The target is a DUF600 family protein from Bacillales.

Target sequence: MFEKELNEIYVEIAQQANDMMPNDWNSFYLNGEVKDGEGGVFFFFNTKDNLDEFIYSHDIPEIYNVDEKKYNQENHKLFELIIKLQQKFIENGQEAWESLVMIVNEDRKLKIHFDYTKWSESKFGPSQRINFFEYKYLSREPRNEKEKEIFINMENYAGAKSE

Starting nanobody, numbered sequentially along the chain: QVQLQESGGGLVQAGGSLRLSCTTSGFTYGRSTLSWFRQAPGEEREFVGAIHLLVSITDYADSVKGRFTISRDNAKNTFYLQMNSLKTEDTAVYYCAKFNTIFNVDDADDADYWGQGTQVTVSS

The predicted pose of the binder on its target:
Amino acid sequence: MFEKELNEIYVEIAQQANDMMPNDWNSFYLNGEVKDGEGGVFFFFNTKDNLDEFIYSHDIPEIYNVDEKKYNQENHKLFELIIKLQQKFIENGQEAWESLVMIVNEDRKLKIHFDYTKWSESKFGPSQRINFFEYKYLSREPRNEKEKEIFINMENYAGAKSE
Amino acid sequence: QVQLQESGGGLVQAGGSLRLSCTTSGFTYGRSTLSWFRQAPGEEREFVGAIHLLVSITDYADSVKGRFTISRDNAKNTFYLQMNSLKTEDTAVYYCAKFNTIFNVDDADDADYWGQGTQVTVSS
Repeated sequence: MFEKELNEIYVEIAQQANDMMPNDWNSFYLNGEVKDGEGGVFFFFNTKDNLDEFIYSHDIPEIYNVDEKKYNQENHKLFELIIKLQQKFIENGQEAWESLVMIVNEDRKLKIHFDYTKWSESKFGPSQRINFFEYKYLSREPRNEKEKEIFINMENYAGAKSE
Repeated sequence: QVQLQESGGGLVQAGGSLRLSCTTSGFTYGRSTLSWFRQAPGEEREFVGAIHLLVSITDYADSVKGRFTISRDNAKNTFYLQMNSLKTEDTAVYYCAKFNTIFNVDDADDADYWGQGTQVTVSS
């Protein structure tokens, strides 16, 4: 059954993210991007002793003194699961999304959103897309008027593609 | 020490509802699943449904899908099986079981820990 197969992959993604975080993580917000087998994955998480601060996943080696090579291997495993998920949609005749957001909260409830916006064809680079993710999902405020304008343009880009 | 204790069983008329509880202690949530099974007299334990502990994704046997719902209350370390539209064929001893895996969680032979069970009897 397609839905059961998707659910199994969702659990694998969450399990891999869990293996990359400290044991006391509280919630995480994951973004995966896949176009033609290329892309990446990052996430933000907080911990039970500091609910107000989210840690960017690529800062894990520095903050937790984890070997960068090992971190990159674990992040690659996570990305391979994102690819596996997209392939399952394609194999089932579904339109291929280009990005997804997975959220697991402190009650271990899952929210997942698939995004067909063609960010890979946009003028918005990887750093802007990470900042936009923080803006949309982590209540990050624009740092200045220029960034506010960029976020509005990114919202307009996403809205035009979703129609 | 991993412990599981079922409660909430009893006698109910067909078409009725009943809520079972599985109170737990000593659980770790990584690579872990909580499954419900049931066993009628003279039969093997039958998978009812499962919930993954790290992320609350559920799965159900076809015979109960749409009628039974698994939920949890993390503050109480308790998992629930809400059984609606009960049928006489739902009569069984219901067990909760912990799996130290996310795979094959519908196979009773692979369970790592079991509760003692609670009787559910559905009368016509």

All structures and binding effects here are predictions from computer-generated interfaces, not measurements.

Given L54I in the binder's CDR2, the model expects greatly improved binding. Leu54 rests against target residues Ala14, Gln15, Asn18 and Trp25. Isoleucine keeps all of these except Gln15, which binder Ile102 now meets instead. The two side chains are equally large and both hydrophobic, so the gain probably comes from shape, with a branch nearer the backbone fitting this site better. L54I enters the parent sequence, the best design so far.

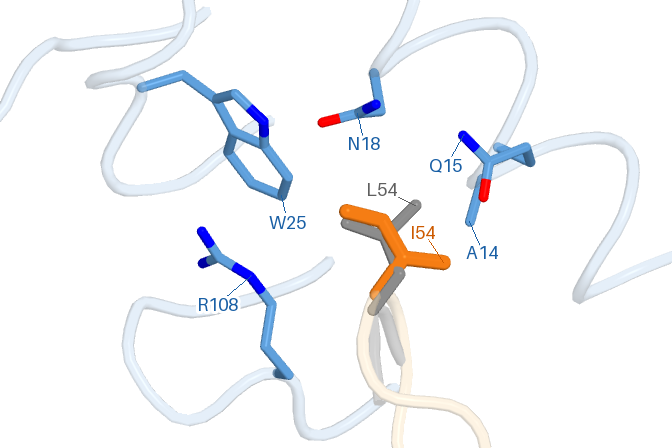
L54I, with the old side chain in gray, the new one in orange, and target Ala14, Gln15, Asn18, Trp25 and Arg108 in blue. Only one of the repeated predictions is pictured each time, with dashes for its possible hydrogen bonds; a bond that most other predictions lack is treated as absent in the text.

What is modeled in this round is Y29D in CDR1, and it appears to enhance binding. Neither tyrosine nor aspartate holds a steady contact with the target at this stage, so direct contacts do not explain the gain. The new negative charge may be attracted to the target's nearby Arg108. The mutation is carried forward.

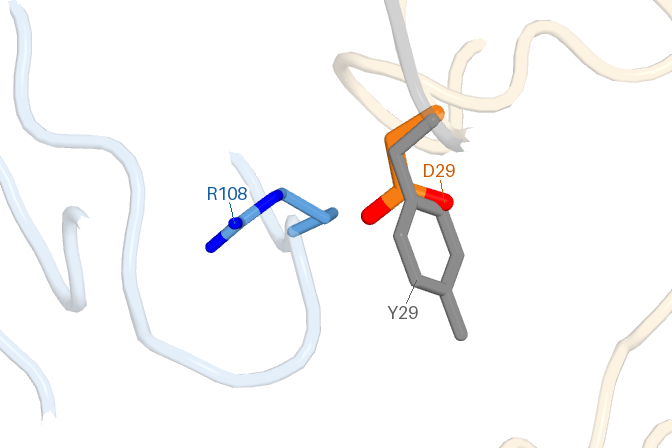
Y29D, shown with target Arg108.

Once I57V is introduced in CDR2, the nanobody is predicted to become a weaker binder. Ile57 spans target Asn7, Tyr10 and Val11 on a helix and Leu110 on a strand. Valine, shorter by a carbon, no longer reaches Tyr10 or Leu110, and the lost hydrophobic packing is the likely cost. The parent sequence keeps Ile57.

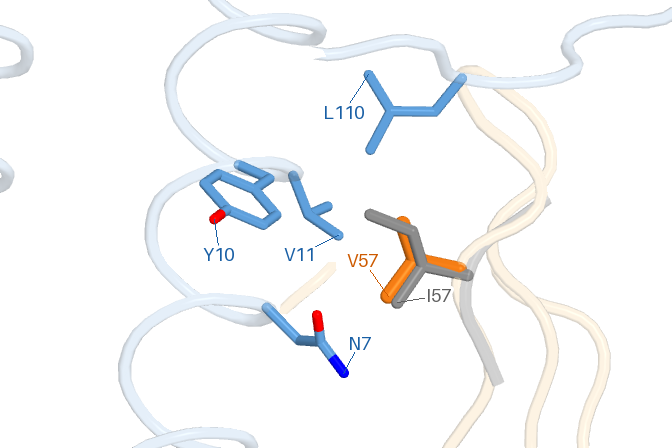
I57V, shown with target Asn7, Tyr10, Val11 and Leu110.

Given D59W in CDR2, the model expects sharply diminished binding. Asp59 lies against target Lys4 and forms a salt bridge with it. Tryptophan still touches the lysine, but it replaces a small charged group with a bulky, largely nonpolar ring system, which may suit this polar spot poorly. Asp59 stays.

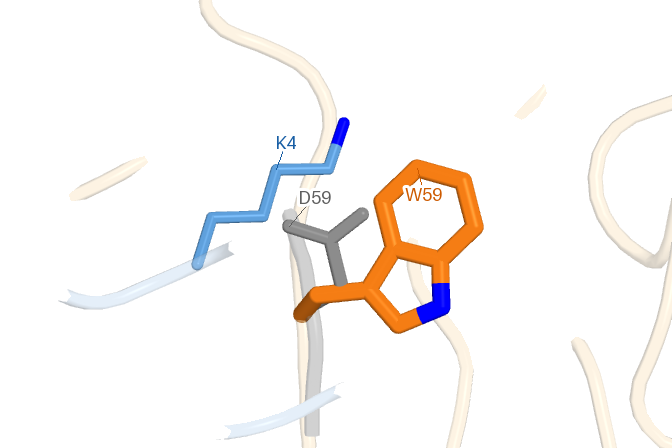
D59W beside target Lys4.

The next mutation modeled is R31K in CDR1, and it appears to leave binding essentially unaffected. Lysine still leans on target Gln15, but the backbone hydrogen bond to that residue and the salt bridge to target Asp19 are gone. Meanwhile, binder Ser56 gains a hydrogen bond to the backbone of target Arg108. Either the changes offset one another or the lost contacts contribute little. Arg31 is retained.

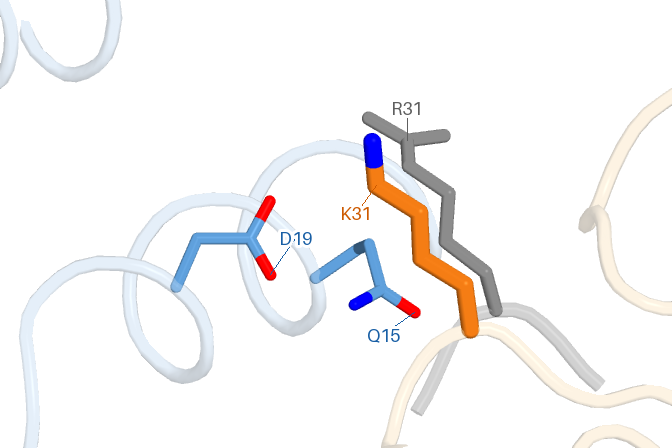
R31K, shown with target Gln15 and Asp19.

With D59M in place, the nanobody becomes a weaker binder in the prediction. Methionine cannot form aspartate's salt bridge and only grazes target Lys4. As with tryptophan, an uncharged, mostly hydrophobic side chain seems a poor match for this position. The parent sequence is unchanged.

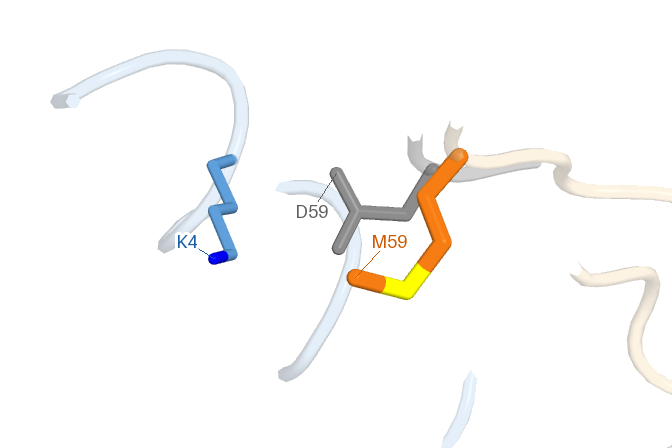
D59M beside target Lys4.

Given D59R, the model expects binding that is roughly unaltered. Arginine stays against target Lys4, but the salt bridge gives way to neighboring positive charges, and these contacts do not explain why that is tolerated. Loss of the bridge alone therefore cannot account for the tryptophan and methionine results. A reading that fits all three is that position 59 prefers a charged, well-hydrated side chain of either sign. With no gain to carry forward, Asp59 remains.

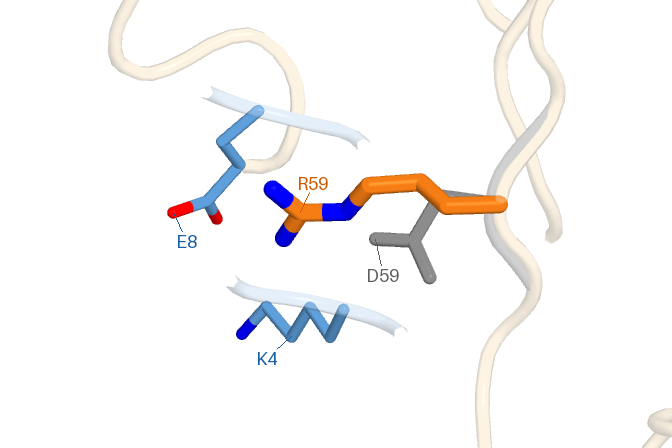
D59R, shown with target Lys4 and Glu8.

What is modeled in this case is I54Q, and it appears to impair binding severely. Ile54 nestles against target Ala14, Asn18 and Trp25, whereas the glutamine variant cannot be placed reliably on the target. Burying a polar amide against alanine and tryptophan is plausibly costly, although there are no dependable new contacts to confirm this. Ile54 is kept.

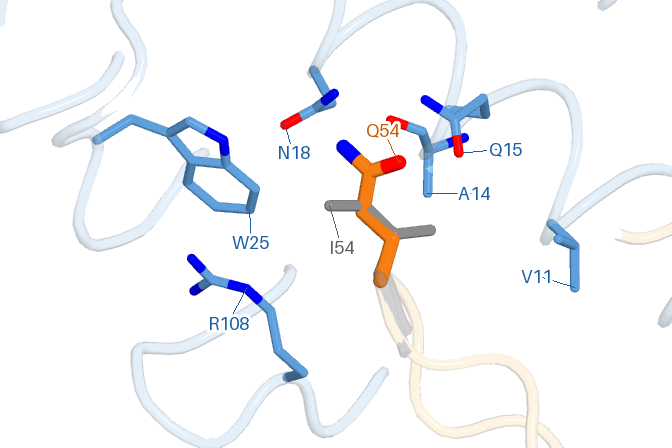
I54Q laid onto the parent's pose, near target Ala14, Gln15, Asn18 and Trp25.

Once G30S is introduced in CDR1, the nanobody is predicted to become a tighter binder. Glycine has no side chain and only brushes target Gln15 and Asn18. Serine brings a small hydroxyl group, well suited to these amide-bearing helix residues, and hydrogen bonds to both. In addition, binder Val55 now reaches target Val104, and binder Ser56 gains a hydrogen bond to the backbone of target Arg108. The new polar contacts may help seat the neighboring loop as well. G30S joins the parent sequence.

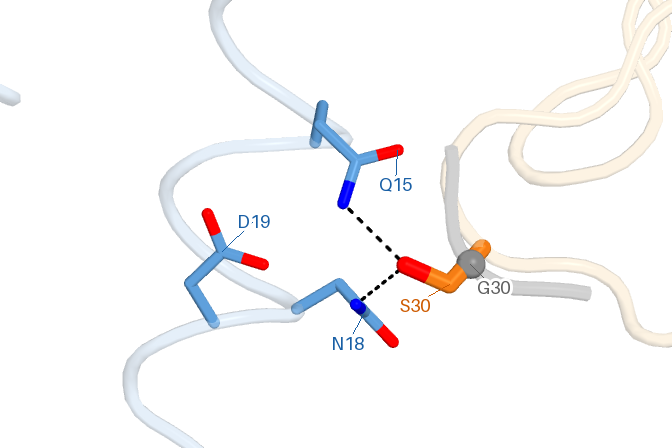
G30S, shown with target Gln15, Asn18 and Asp19.

Given S30R, the model expects diminished binding. Arginine gives up serine's bond to target Gln15 and reaches farther, hydrogen bonding to Asn18, Asn23 and the backbones of Asn18 and Met21 while resting on Asn23. However, binder Arg31 loses its backbone hydrogen bond to Gln15, and binder Asp29 loses a salt bridge to target Arg108 that the parent has by now formed. The new bonds apparently do not repay the disturbance to their neighbors, and Ser30 stays.

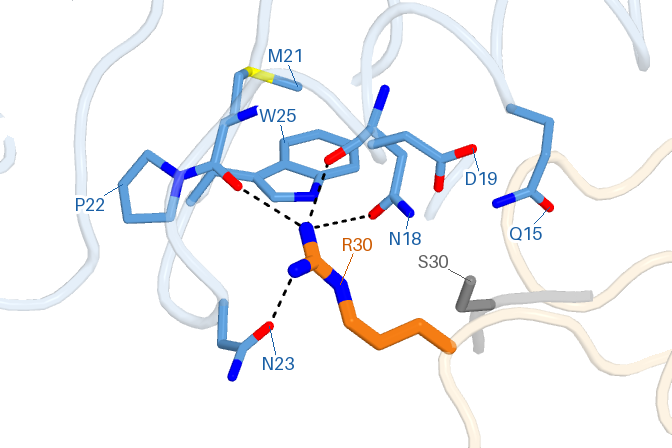
S30R among target residues including Gln15, Asn18, Met21 and Asn23.

This round models I57D, which appears to weaken binding greatly. Isoleucine covers target Asn7, Tyr10, Val11 and Leu110, but no trustworthy bound arrangement emerges with aspartate. A short, charged side chain would have to shed water to enter this mostly nonpolar patch and would still fail to fill it, which may be why it fares worse than valine. The mutation is dropped.

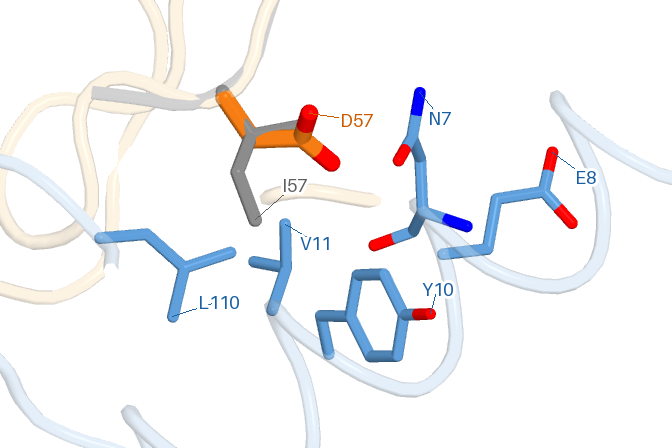
I57D laid onto the parent's pose, near target Asn7, Glu8, Tyr10, Val11 and Leu110.

Once L53D is made in CDR2, the nanobody is computed to be a much weaker binder. Leucine and aspartate alike make only glancing contact with target Arg108, and the differences lie elsewhere. Binder Arg72 comes to rest on Arg108, while CDR1 loses the Asp29 salt bridge to that residue and the hydrogen bonds from Ser30 and Arg31 to target Gln15. This suggests that Leu53 helps hold CDR1 in position. It remains in the parent sequence.

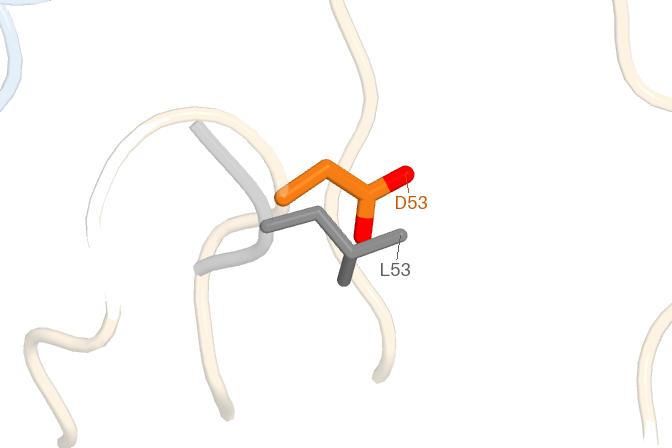
L53D, with no target residue close enough to be drawn.

Given H52I in CDR2, the model expects greatly reduced binding. Both histidine and isoleucine lie against target Val11. Although binder Ser56 gains packing with target Arg108, binder Val55, Asp59 and Ile102 lose theirs with target Val104, Lys4 and Glu12, respectively. Such scattered losses suggest that the flat histidine ring sets a spacing across the interface that a branched side chain disturbs. His52 is retained.

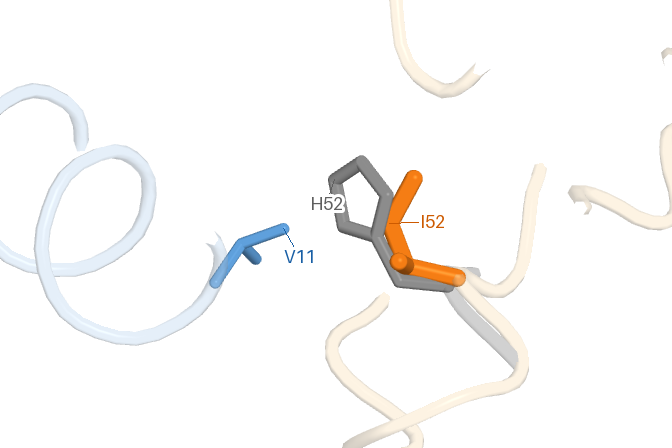
H52I beside target Val11.

What is modeled next is V55Y in CDR2, and it appears to impair binding badly. Val55 sits between Val11 and Ala14 of the target helix and Val104 and Leu110 of the target strands. With tyrosine, the model finds no convincing placement for the nanobody. The large phenolic side chain probably overfills a hydrophobic recess suited to valine. Val55 stays.

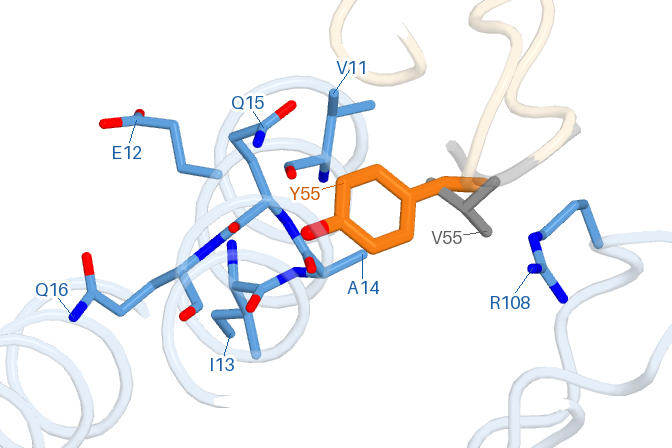
V55Y laid onto the parent's pose, near target residues including Val11, Ala14, Gln15 and Arg108.

With I57F introduced, the nanobody is predicted to become a far weaker binder. Like isoleucine, phenylalanine touches target Asn7, Tyr10, Val11 and Leu110. Yet binder Ile54 parts from target Trp25, binder Val55 parts from target Val104, and the salt bridge from binder Asp29 to target Arg108 breaks. The ring may prop the surfaces apart. Together with valine and aspartate, it points to a need for the right size as well as hydrophobicity. Ile57 is kept.

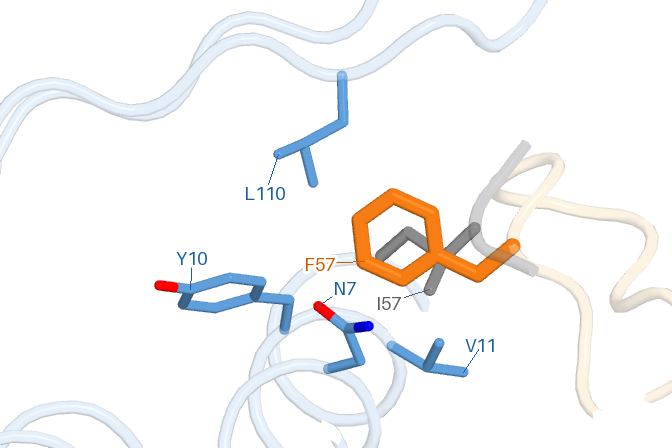
I57F, shown with target Asn7, Tyr10, Val11 and Leu110.

Given I54H, the model expects much poorer binding. The variant has no reliable bound structure to compare with isoleucine's fit against target Ala14, Asn18 and Trp25. Histidine is flat and polar and, like glutamine, probably cannot stand in for a compact aliphatic group here. The parent sequence is unchanged.

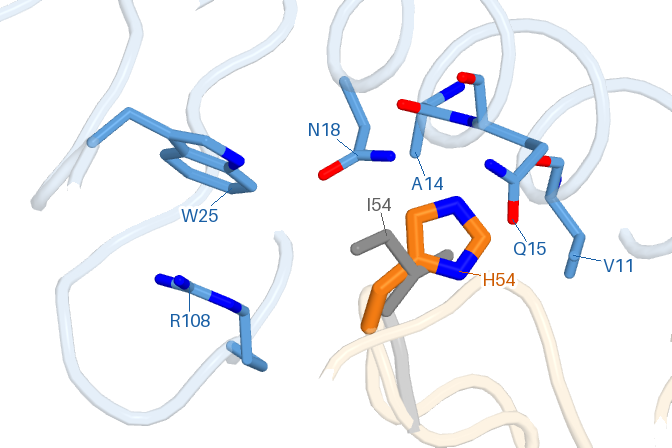
I54H laid onto the parent's pose, near target Ala14, Gln15, Asn18 and Trp25.

The mutation modeled here is L53Y, and it appears to impair binding greatly. Tyrosine, like leucine, scarcely meets target Arg108. As with aspartate at this position, binder Asp29 loses its salt bridge to Arg108, and binder Ser30 and Arg31 lose their hydrogen bonds to target Gln15. The same losses from such different replacements strengthen the inference that leucine supports CDR1. Leu53 remains.

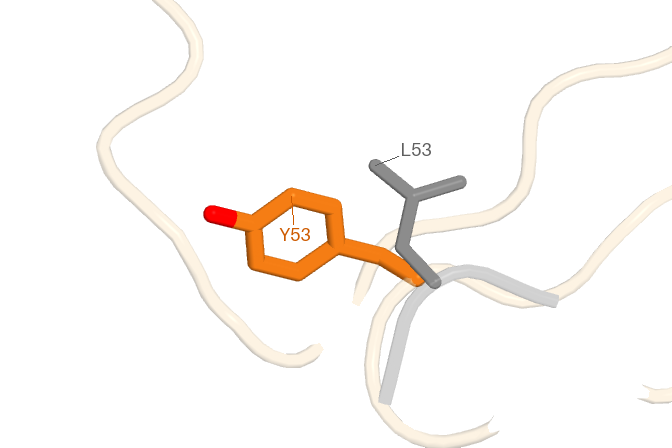
L53Y, with no target residue near enough to be shown.

Once I54P is introduced, the nanobody is expected to become a much weaker binder, and the model cannot settle on how it meets the target. Proline is nonpolar, but it restricts the backbone and lacks isoleucine's reach toward target Ala14, Asn18 and Trp25. Nonpolar character alone therefore seems insufficient at position 54. The mutation is discarded.

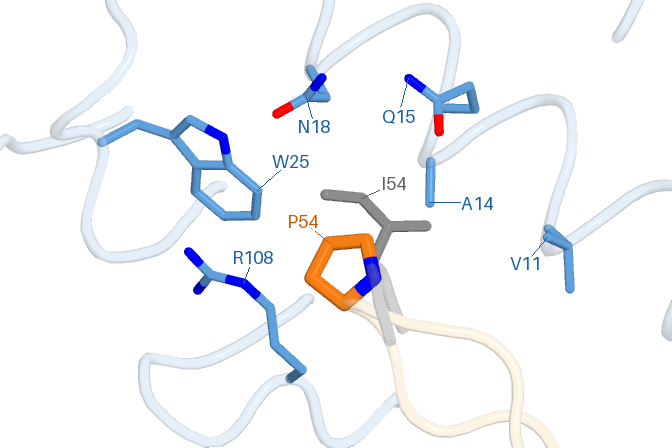
I54P laid onto the parent's pose, near target Ala14, Gln15, Asn18 and Trp25.

The best design overall carries Y29D, G30S and L54I. It is predicted to bind far better than the starting nanobody, and its interface is modeled with confidence.

Final sequence: QVQLQESGGGLVQAGGSLRLSCTTSGFTDSRSTLSWFRQAPGEEREFVGAIHLIVSITDYADSVKGRFTISRDNAKNTFYLQMNSLKTEDTAVYYCAKFNTIFNVDDADDADYWGQGTQVTVSS

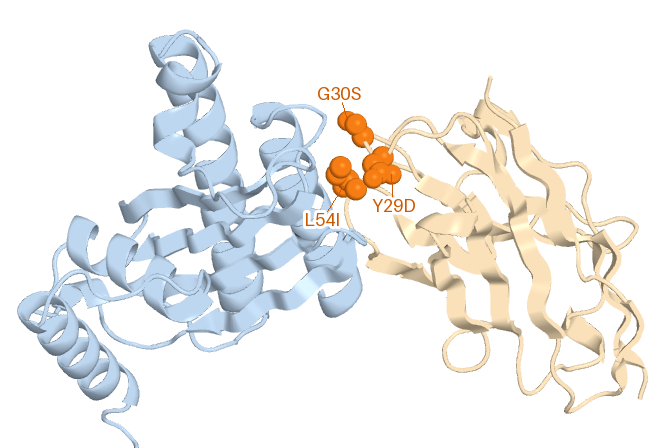
The whole final complex, with the target in pale blue, the binder in pale orange and the side chains changed by Y29D, G30S and L54I as orange spheres.

Against this target, the predictions favor a closely fitted hydrophobic center in CDR2. Binder Ile54 meets target Ala14, Asn18 and Trp25, Val55 fits between the target's helix and strands, and Ile57 reaches target Tyr10 and Leu110. Each position does best with a beta-branched aliphatic side chain of a particular size. Binder His52 and Leu53 are also worth preserving, apparently because they keep other contacts aligned. Binder Ser56, bonded to the backbone of target Arg108, and Ile102 and Phe103 of CDR3, against target Glu12, complete this region but remain untested.

Around that center, the predictions favor polar residues on the binder: aspartate at 29 to pair with target Arg108, a small hydrogen-bonding serine at 30 for target Gln15 and Asn18, arginine or lysine at 31, and a charged side chain at 59 beside target Lys4. They disfavor polar residues or proline at 54, aromatic bulk at 55 or 57, a shorter or charged side chain at 57, and hydrophobic replacements at 59. They also weigh against a long side chain such as arginine at 30, whose added contacts come at the expense of those its neighbors already make.